# Fitting a nanobody to a RelE/ParE family toxin

A tyrosine on one of the target's helices sat at the center of this site, with hydrophobic side chains beside it and polar and charged ones around them. The target was a type II toxin-antitoxin system RelE/ParE family toxin from Verrucomicrobiae, and the binder was a 122-residue nanobody.

Target sequence: MAASVIFHHLVQKDVNGVLRYYADEVVEALAGLFYNALLRSVDRALTNPQHFHFLRDPVRRANIPKFPYHFLYRETPHGIRILVLRHHKRHPLFGMRRK

Starting nanobody: QWQLVESGGGLVQAGGSLRLSCTASGFFFSVLKIGWYRQTAGNEREWVAAINPDGYTAYADSVKGRFTISRDNAKNTVYLQMNSLKPEDTAVYYCAARVGYGRNYRGNYDYWGQGTPVTVSS

Co-folded model of the target and the binder:
Amino acid sequence: MAASVIFHHLVQKDVNGVLRYYADEVVEALAGLFYNALLRSVDRALTNPQHFHFLRDPVRRANIPKFPYHFLYRETPHGIRILVLRHHKRHPLFGMRRK
Amino acid sequence: QWQLVESGGGLVQAGGSLRLSCTASGFFFSVLKIGWYRQTAGNEREWVAAINPDGYTAYADSVKGRFTISRDNAKNTVYLQMNSLKPEDTAVYYCAARVGYGRNYRGNYDYWGQGTPVTVSS
Repeated sequence: MAASVIFHHLVQKDVNGVLRYYADEVVEALAGLFYNALLRSVDRALTNPQHFHFLRDPVRRANIPKFPYHFLYRETPHGIRILVLRHHKRHPLFGMRRK
Repeated sequence: QWQLVESGGGLVQAGGSLRLSCTASGFFFSVLKIGWYRQTAGNEREWVAAINPDGYTAYADSVKGRFTISRDNAKNTVYLQMNSLKPEDTAVYYCAARVGYGRNYRGNYDYWGQGTPVTVSS
């Protein structure tokens, strides 16, 4: 069976906020670059879930290269579940209650 | 990583209507700009219409007033309603996508569907 990524339902809102910020406040091309970097980091986490360090077991933190954002995820029997996308400077409890 | 599948093409008489659908599978559909292109044999693809993530739309002059693009983010789908069809509208129709909120509707698209043929007979 192929490994799969599951997103917490609020992650859509997290991602939309970042992409809208870049498109509105910087340049649209940067939103596309962020989106692609996010997807590559998600793919890396899916391919090797233990690659990224624990923030707090069982939750791991995956930084998105060249952007000041990371996502938190946990391993599942069939892949990974992504809980939150947030800025490095966001309050550290943001998204920590998502399951 | 987006996979786009068009549907709704077929044969229709001039003056008739067809509704094309473009269904996307992938992550975060609501951040996508979706465009429609069409192509006849031996010719370059021609831009037809596009819709931004915020719902703003644009149309090629040749289809304004006849075609309407819309989106349903809950179904990961963009529609192209084609009314008052002419034989000149005969083509293979492709949907295309990119991430973006800007109004460069004719810009490069990163993801493409396989196409759905439309034939308008006189």

All structures and outcomes here were computed rather than measured, so real binding may differ. Numbering runs sequentially along each chain, without an antibody scheme.

Initially, the binder's Trp2, Phe28, Val31 and Val99 surrounded that tyrosine, target Tyr35. Each variant was made from the template, meaning the best design up to that point.

## CDR1 beside target Gln12

For the Ser30 to Leu variant, predicted binding deteriorated. The binder's serine had hydrogen-bonded to target Gln12, whereas the leucine variant could not be placed reliably on the target. A bulky hydrocarbon probably suited this polar spot poorly.

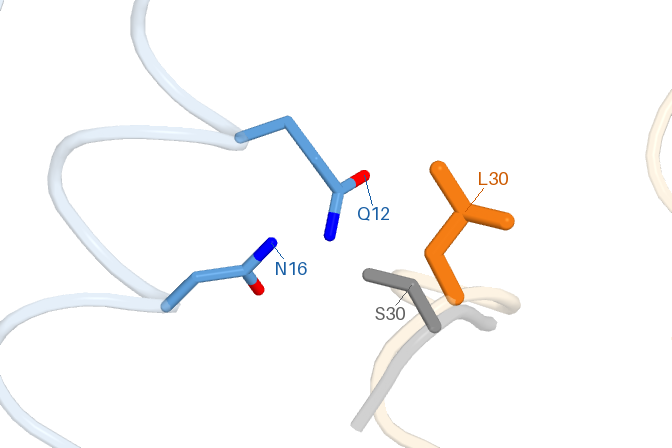
Ser30 to Leu near target Gln12 and Asn16, with the old side chain in gray, the new one in orange and target residues in blue. Each close-up shows one of several predicted models, with close polar atoms joined by dashes; the text follows the consensus of the predictions, so the two can differ.

Applied to the template, Phe28 to Met disfavored modelled binding. The ring had rested against target Phe7, Val11, Gln12, Val15 and Tyr35, and methionine gave no dependable binding mode. Since methionine is also hydrophobic, shape or flexibility may have mattered here.

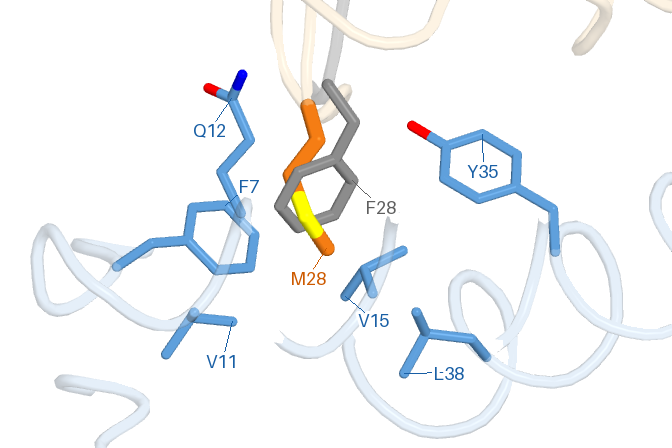
Phe28 to Met among target Phe7, Val11, Gln12, Val15 and Tyr35.

I'd call Ser30 to Asp about neutral for predicted binding, and the template stayed. Aspartate lay against target Gln12 without the serine's hydrogen bond, which suggested that this bond was dispensable.

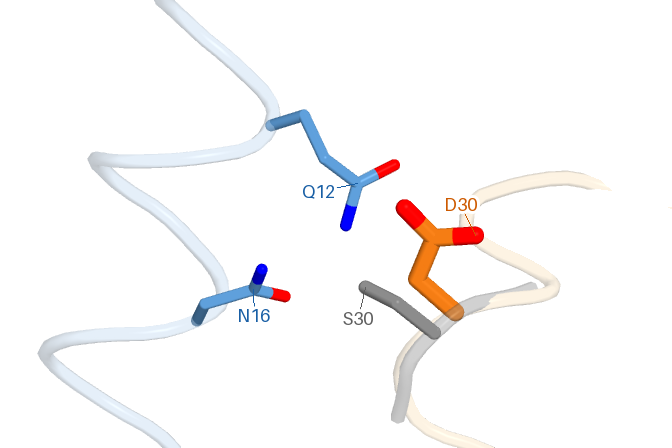
Ser30 to Asp beside target Gln12 and Asn16.

The computed effect of Phe28 to Val together with Ser30 to Gly was strongly positive, and this variant became the template. Val28 kept contact with target Phe7, Gln12 and Val15 and made a backbone hydrogen bond to Tyr35, while Gly30 only grazed Gln12.

Other contacts shifted too. Binder Phe27 left target Phe7 and traded its backbone hydrogen bond to Tyr35 for packing against it. Binder Val31 reached target Val15, binder Gln1 gained a backbone hydrogen bond to target Asp43, and binder Lys33 lost its salt bridge to target Glu28. The smaller residues may have let CDR1 settle differently, though this variant alone could not divide the credit.

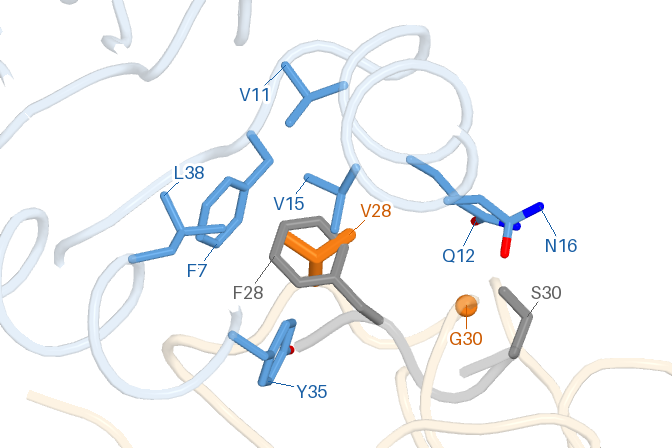
Phe28 to Val and Ser30 to Gly, with target Phe7, Gln12, Val15 and Tyr35.

## CDR3 beside target Arg20

With Tyr101 swapped to Asp, predicted binding improved, and the swap was carried forward. In the template, the tyrosine had hydrogen-bonded to target Asn16 and leaned on Arg20. Aspartate formed a salt bridge with that arginine instead, so a complementary charge seemed more useful here than an aromatic ring.

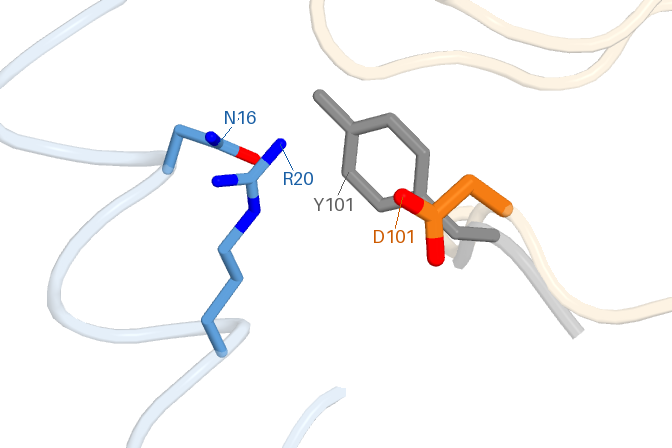
Tyr101 to Asp with target Asn16 and Arg20.

## The loops around target Tyr35

Making Gly26 to Ser and Gly100 to Lys together strongly disfavored predicted binding. Binder Gly26 had just brushed target Phe7 and Leu39, as Gly100 had brushed target Glu28. The variant had no convincing docked arrangement, despite adding a positive charge near that glutamate. Either glycine may have allowed a close approach or an unusual backbone shape, but such light contacts did not explain the loss.

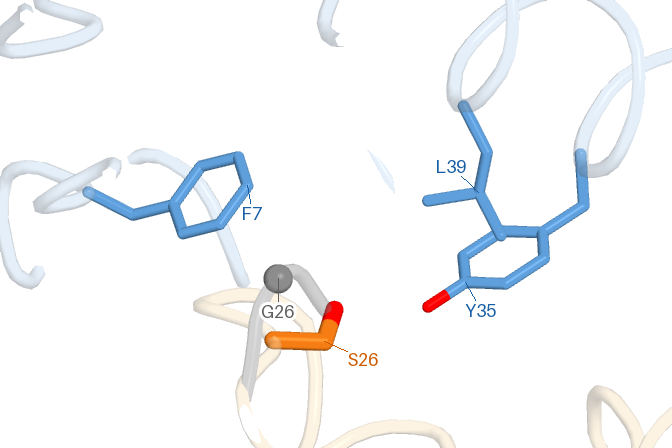
Gly26 to Ser, overlaid on the template's pose, near target Phe7, Tyr35 and Leu39.

I'd call Arg98 to Tyr plus Tyr111 to Ile a heavy loser for modelled binding. In CDR3, Arg98 had formed a salt bridge with target Glu28, while Tyr111 had lain against target Tyr35 and Leu39 and hydrogen-bonded to Asn36. The swaps removed both the charge at 98 and the hydroxyl-bearing ring at 111, and the complex became uncertain. Either loss could have been responsible.

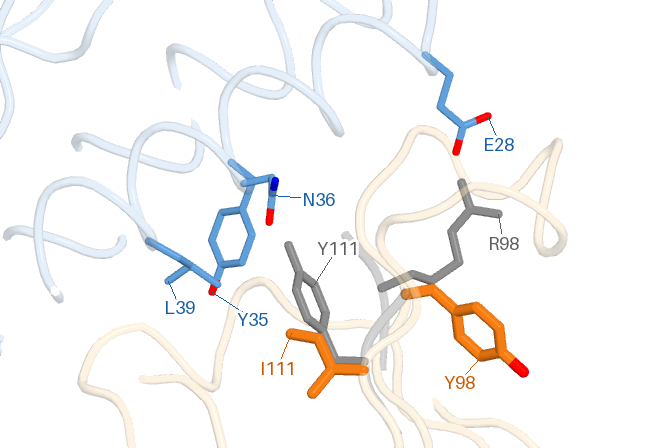
Arg98 to Tyr and Tyr111 to Ile, overlaid on the template's pose, with target Glu28, Tyr35, Asn36 and Leu39.

The effect of Val31 to Glu on predicted binding was strongly negative. This CDR1 valine had nestled among target Val15, Asn16, Leu19 and Tyr35. No reliable placement emerged with glutamate, probably because burying a carboxylate in a mostly nonpolar patch is costly.

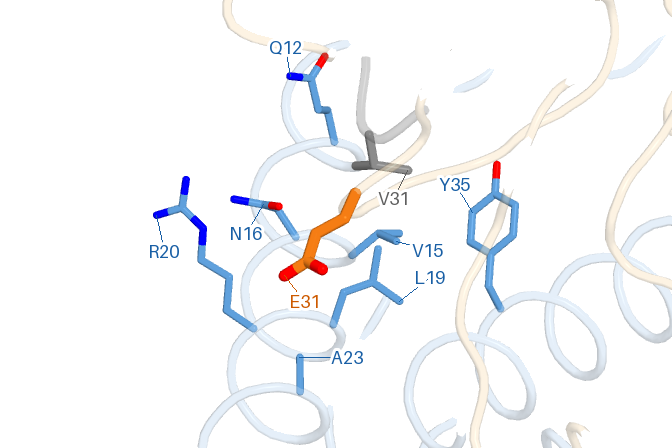
Val31 to Glu, overlaid on the template's pose, among target Val15, Asn16, Leu19 and Tyr35.

For the variant combining Phe27 to Arg and Gly100 to Glu, expected binding deteriorated sharply. Binder Phe27 had covered target Tyr35 and Leu39, and Gly100 had sat at the fringe of target Glu28. Arginine may have spoiled the hydrophobic packing, or the new glutamate may have repelled Glu28. With paired swaps and no trustworthy structure, the cause stayed open.

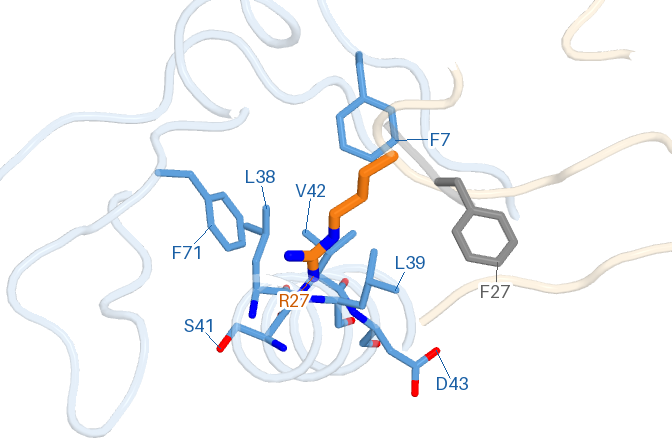
Phe27 to Arg, overlaid on the template's pose, near target Phe7, Leu38, Leu39 and Asp43.

On its own, Val31 to Thr strongly disfavored computed binding. The valine's contacts with target Val15, Asn16, Leu19 and Tyr35 gave way to an ill-defined complex. Threonine is nearly the same size but replaces a methyl with a hydroxyl, so, taken with the glutamate result, this pointed to polarity as the problem.

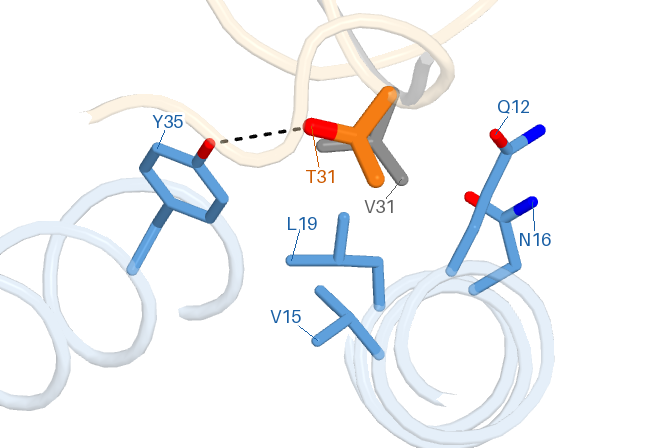
Val31 to Thr among target Val15, Asn16, Leu19 and Tyr35.

I'd call the reversion of Val28 to Phe a big loser for predicted binding. Valine had fitted against target Phe7, Gln12 and Val15, with its backbone bonded to Tyr35, and restoring the ring left the docking unresolved. Val28 therefore mattered in its own right in this template, perhaps because the rearranged loop had no room for phenylalanine.

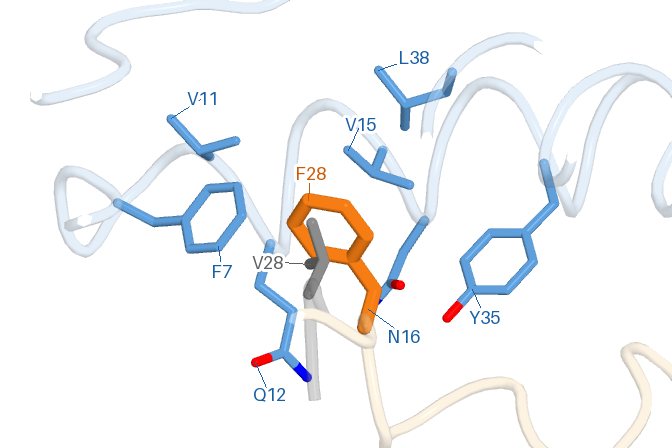
Val28 to Phe among target Phe7, Val11, Gln12, Val15 and Tyr35.

## CDR1 at the target's N-terminal strand

The modelled effect of Gly26 to Asn on binding was positive, and the swap joined the template. Where glycine had hardly reached target Phe7 and Leu39, asparagine packed against target Val5 and hydrogen-bonded to its backbone. An amide suits the exposed backbone groups of a strand, and it likely added an anchor here. Position 26 evidently did not require glycine.

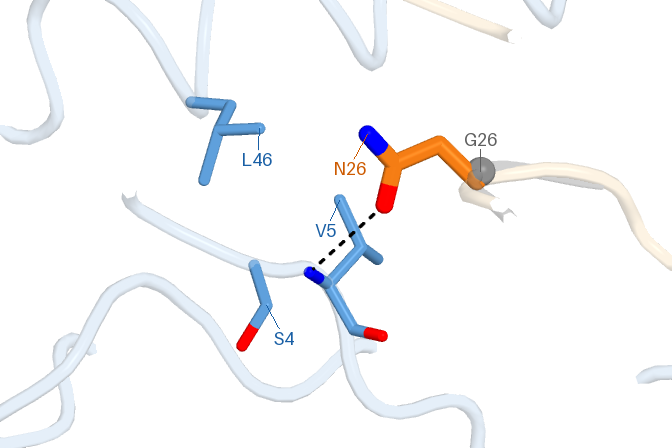
Gly26 to Asn beside target Ser4, Val5 and Leu46.

## CDR3 across target Glu28 and Leu19

For the Arg98 to His variant, predicted binding fell steeply. The salt bridge to target Glu28 disappeared, histidine found no consistent partner, and binder Val31 lost touch with target Val15. Being shorter and mostly uncharged at neutral pH, histidine probably lacked both the reach and the charge to replace arginine.

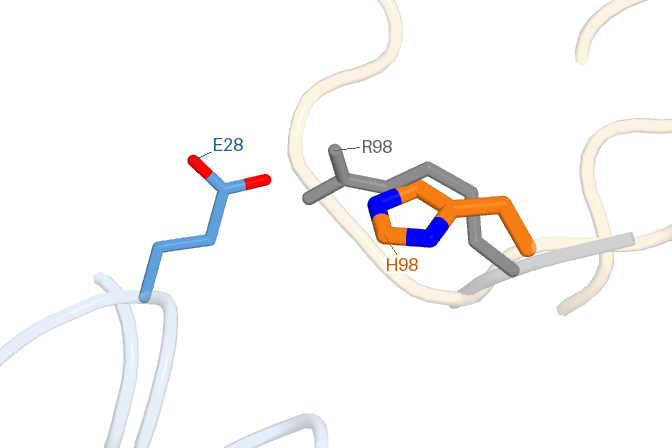
Arg98 to His with target Glu28.

Applied together, Val99 to Ile and Tyr111 to Ser heavily disfavored modelled binding. Binder Val99 had pressed on target Leu19 and Tyr35, and Tyr111 had engaged target Tyr35, Asn36 and Leu39. The variant's position on the target was uncertain. Isoleucine might have crowded its site, or serine might have left a gap where the ring had been.

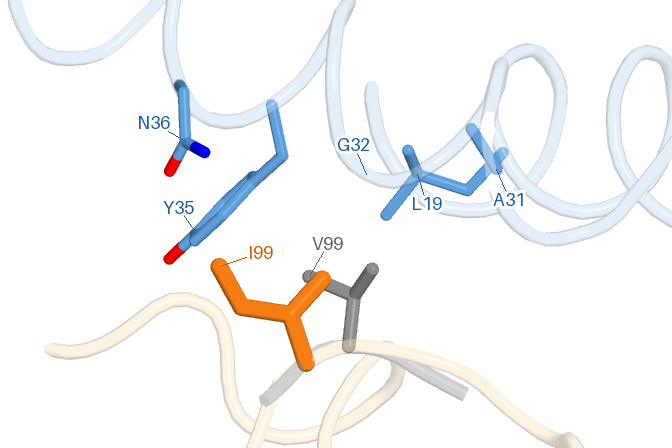
Val99 to Ile near target Leu19, Ala31, Gly32, Tyr35 and Asn36.

I'd rate Asn26 to Tyr with Val99 to Phe a major loser for expected binding. No credible complex replaced the one in which Asn26 held target Val5 and Val99 met target Leu19 and Tyr35. Losing the amide and forcing a ring against the helices were both plausible causes, but neither swap was tested alone.

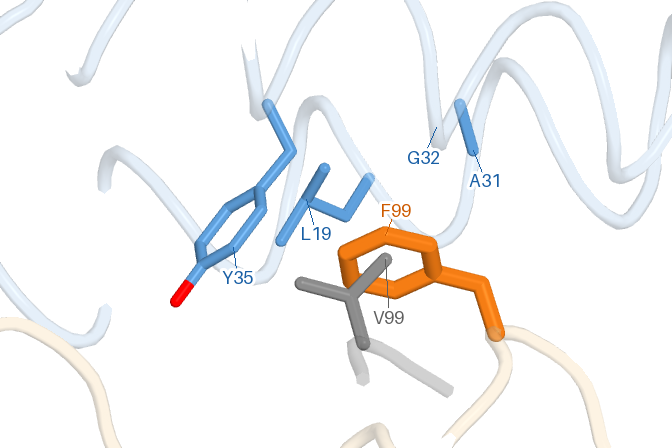
Val99 to Phe near target Leu19, Ala31, Gly32 and Tyr35.

## CDR1 between target Leu39 and Gln12

The effect of Phe27 to Tyr on predicted binding was roughly neutral, so phenylalanine stayed. Both rings lay against target Tyr35 and Leu39, suggesting that the hydroxyl was simply tolerated. The binder's framework Trp2 picked up contacts with target Arg40 and Asp43, without evident benefit.

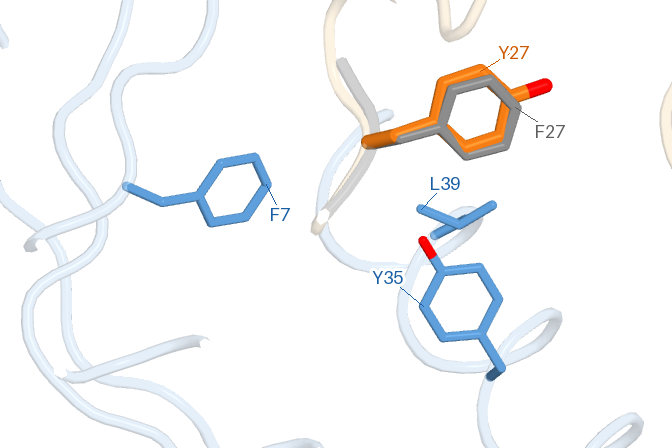
Phe27 to Tyr with target Phe7, Tyr35 and Leu39.

For the Gly30 to Asp variant, computed binding deteriorated. Aspartate packed against target Gln12 and hydrogen-bonded to it, where glycine had scarcely made contact, so the contacts did not explain the result. Aspartate had earlier matched serine, and glycine may have permitted a loop shape that residues with side chains adopt less easily.

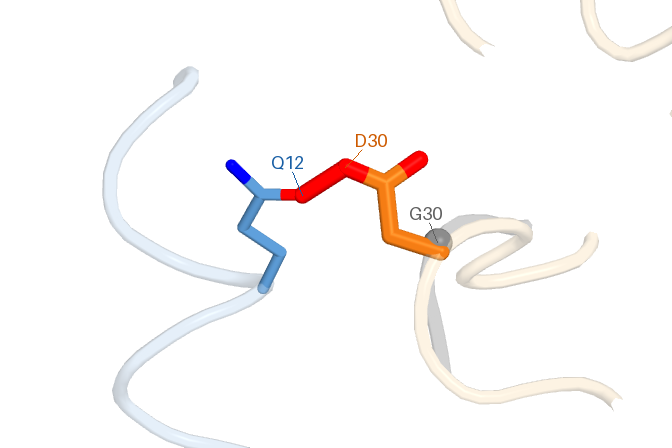
Gly30 to Asp beside target Gln12.

## The whole interface

The best design carried Gly26 to Asn, Phe28 to Val, Ser30 to Gly and Tyr101 to Asp. Its predicted binding was far better than the starting nanobody's, and its interface was modelled with confidence.

Final nanobody: QWQLVESGGGLVQAGGSLRLSCTASNFVFGVLKIGWYRQTAGNEREWVAAINPDGYTAYADSVKGRFTISRDNAKNTVYLQMNSLKPEDTAVYYCAARVGDGRNYRGNYDYWGQGTPVTVSS

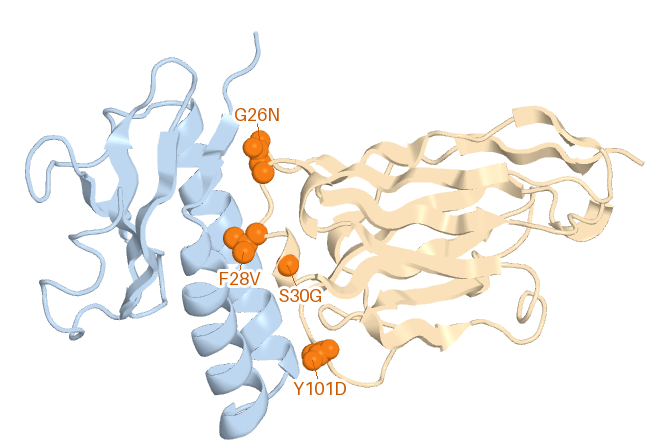
The final complex, with the target in pale blue, the binder in pale orange and side chains that differ from the start as orange spheres.

The predictions favored a binder that enclosed target Tyr35 in closely fitted hydrophobic groups. That meant compact valines at binder positions 28 and 31, with either Phe or Tyr at 27. Binder Val99 and Tyr111 completed the cluster, although they were changed only in paired swaps.

Around that core, the predictions favored Asn26 against the backbone of target Val5, glycine at 30, and Arg98 paired with target Glu28. Asp101 was also preferred, though its salt bridge to target Arg20 was not among the final model's contacts.

The changes predicted to be worth avoiding were polar residues at binder position 31, longer or bulkier side chains at 28, leucine or aspartate at 30, and loss of the long, positive side chain at 98. Charged residues at 100 remained suspect, having fared badly only alongside other swaps.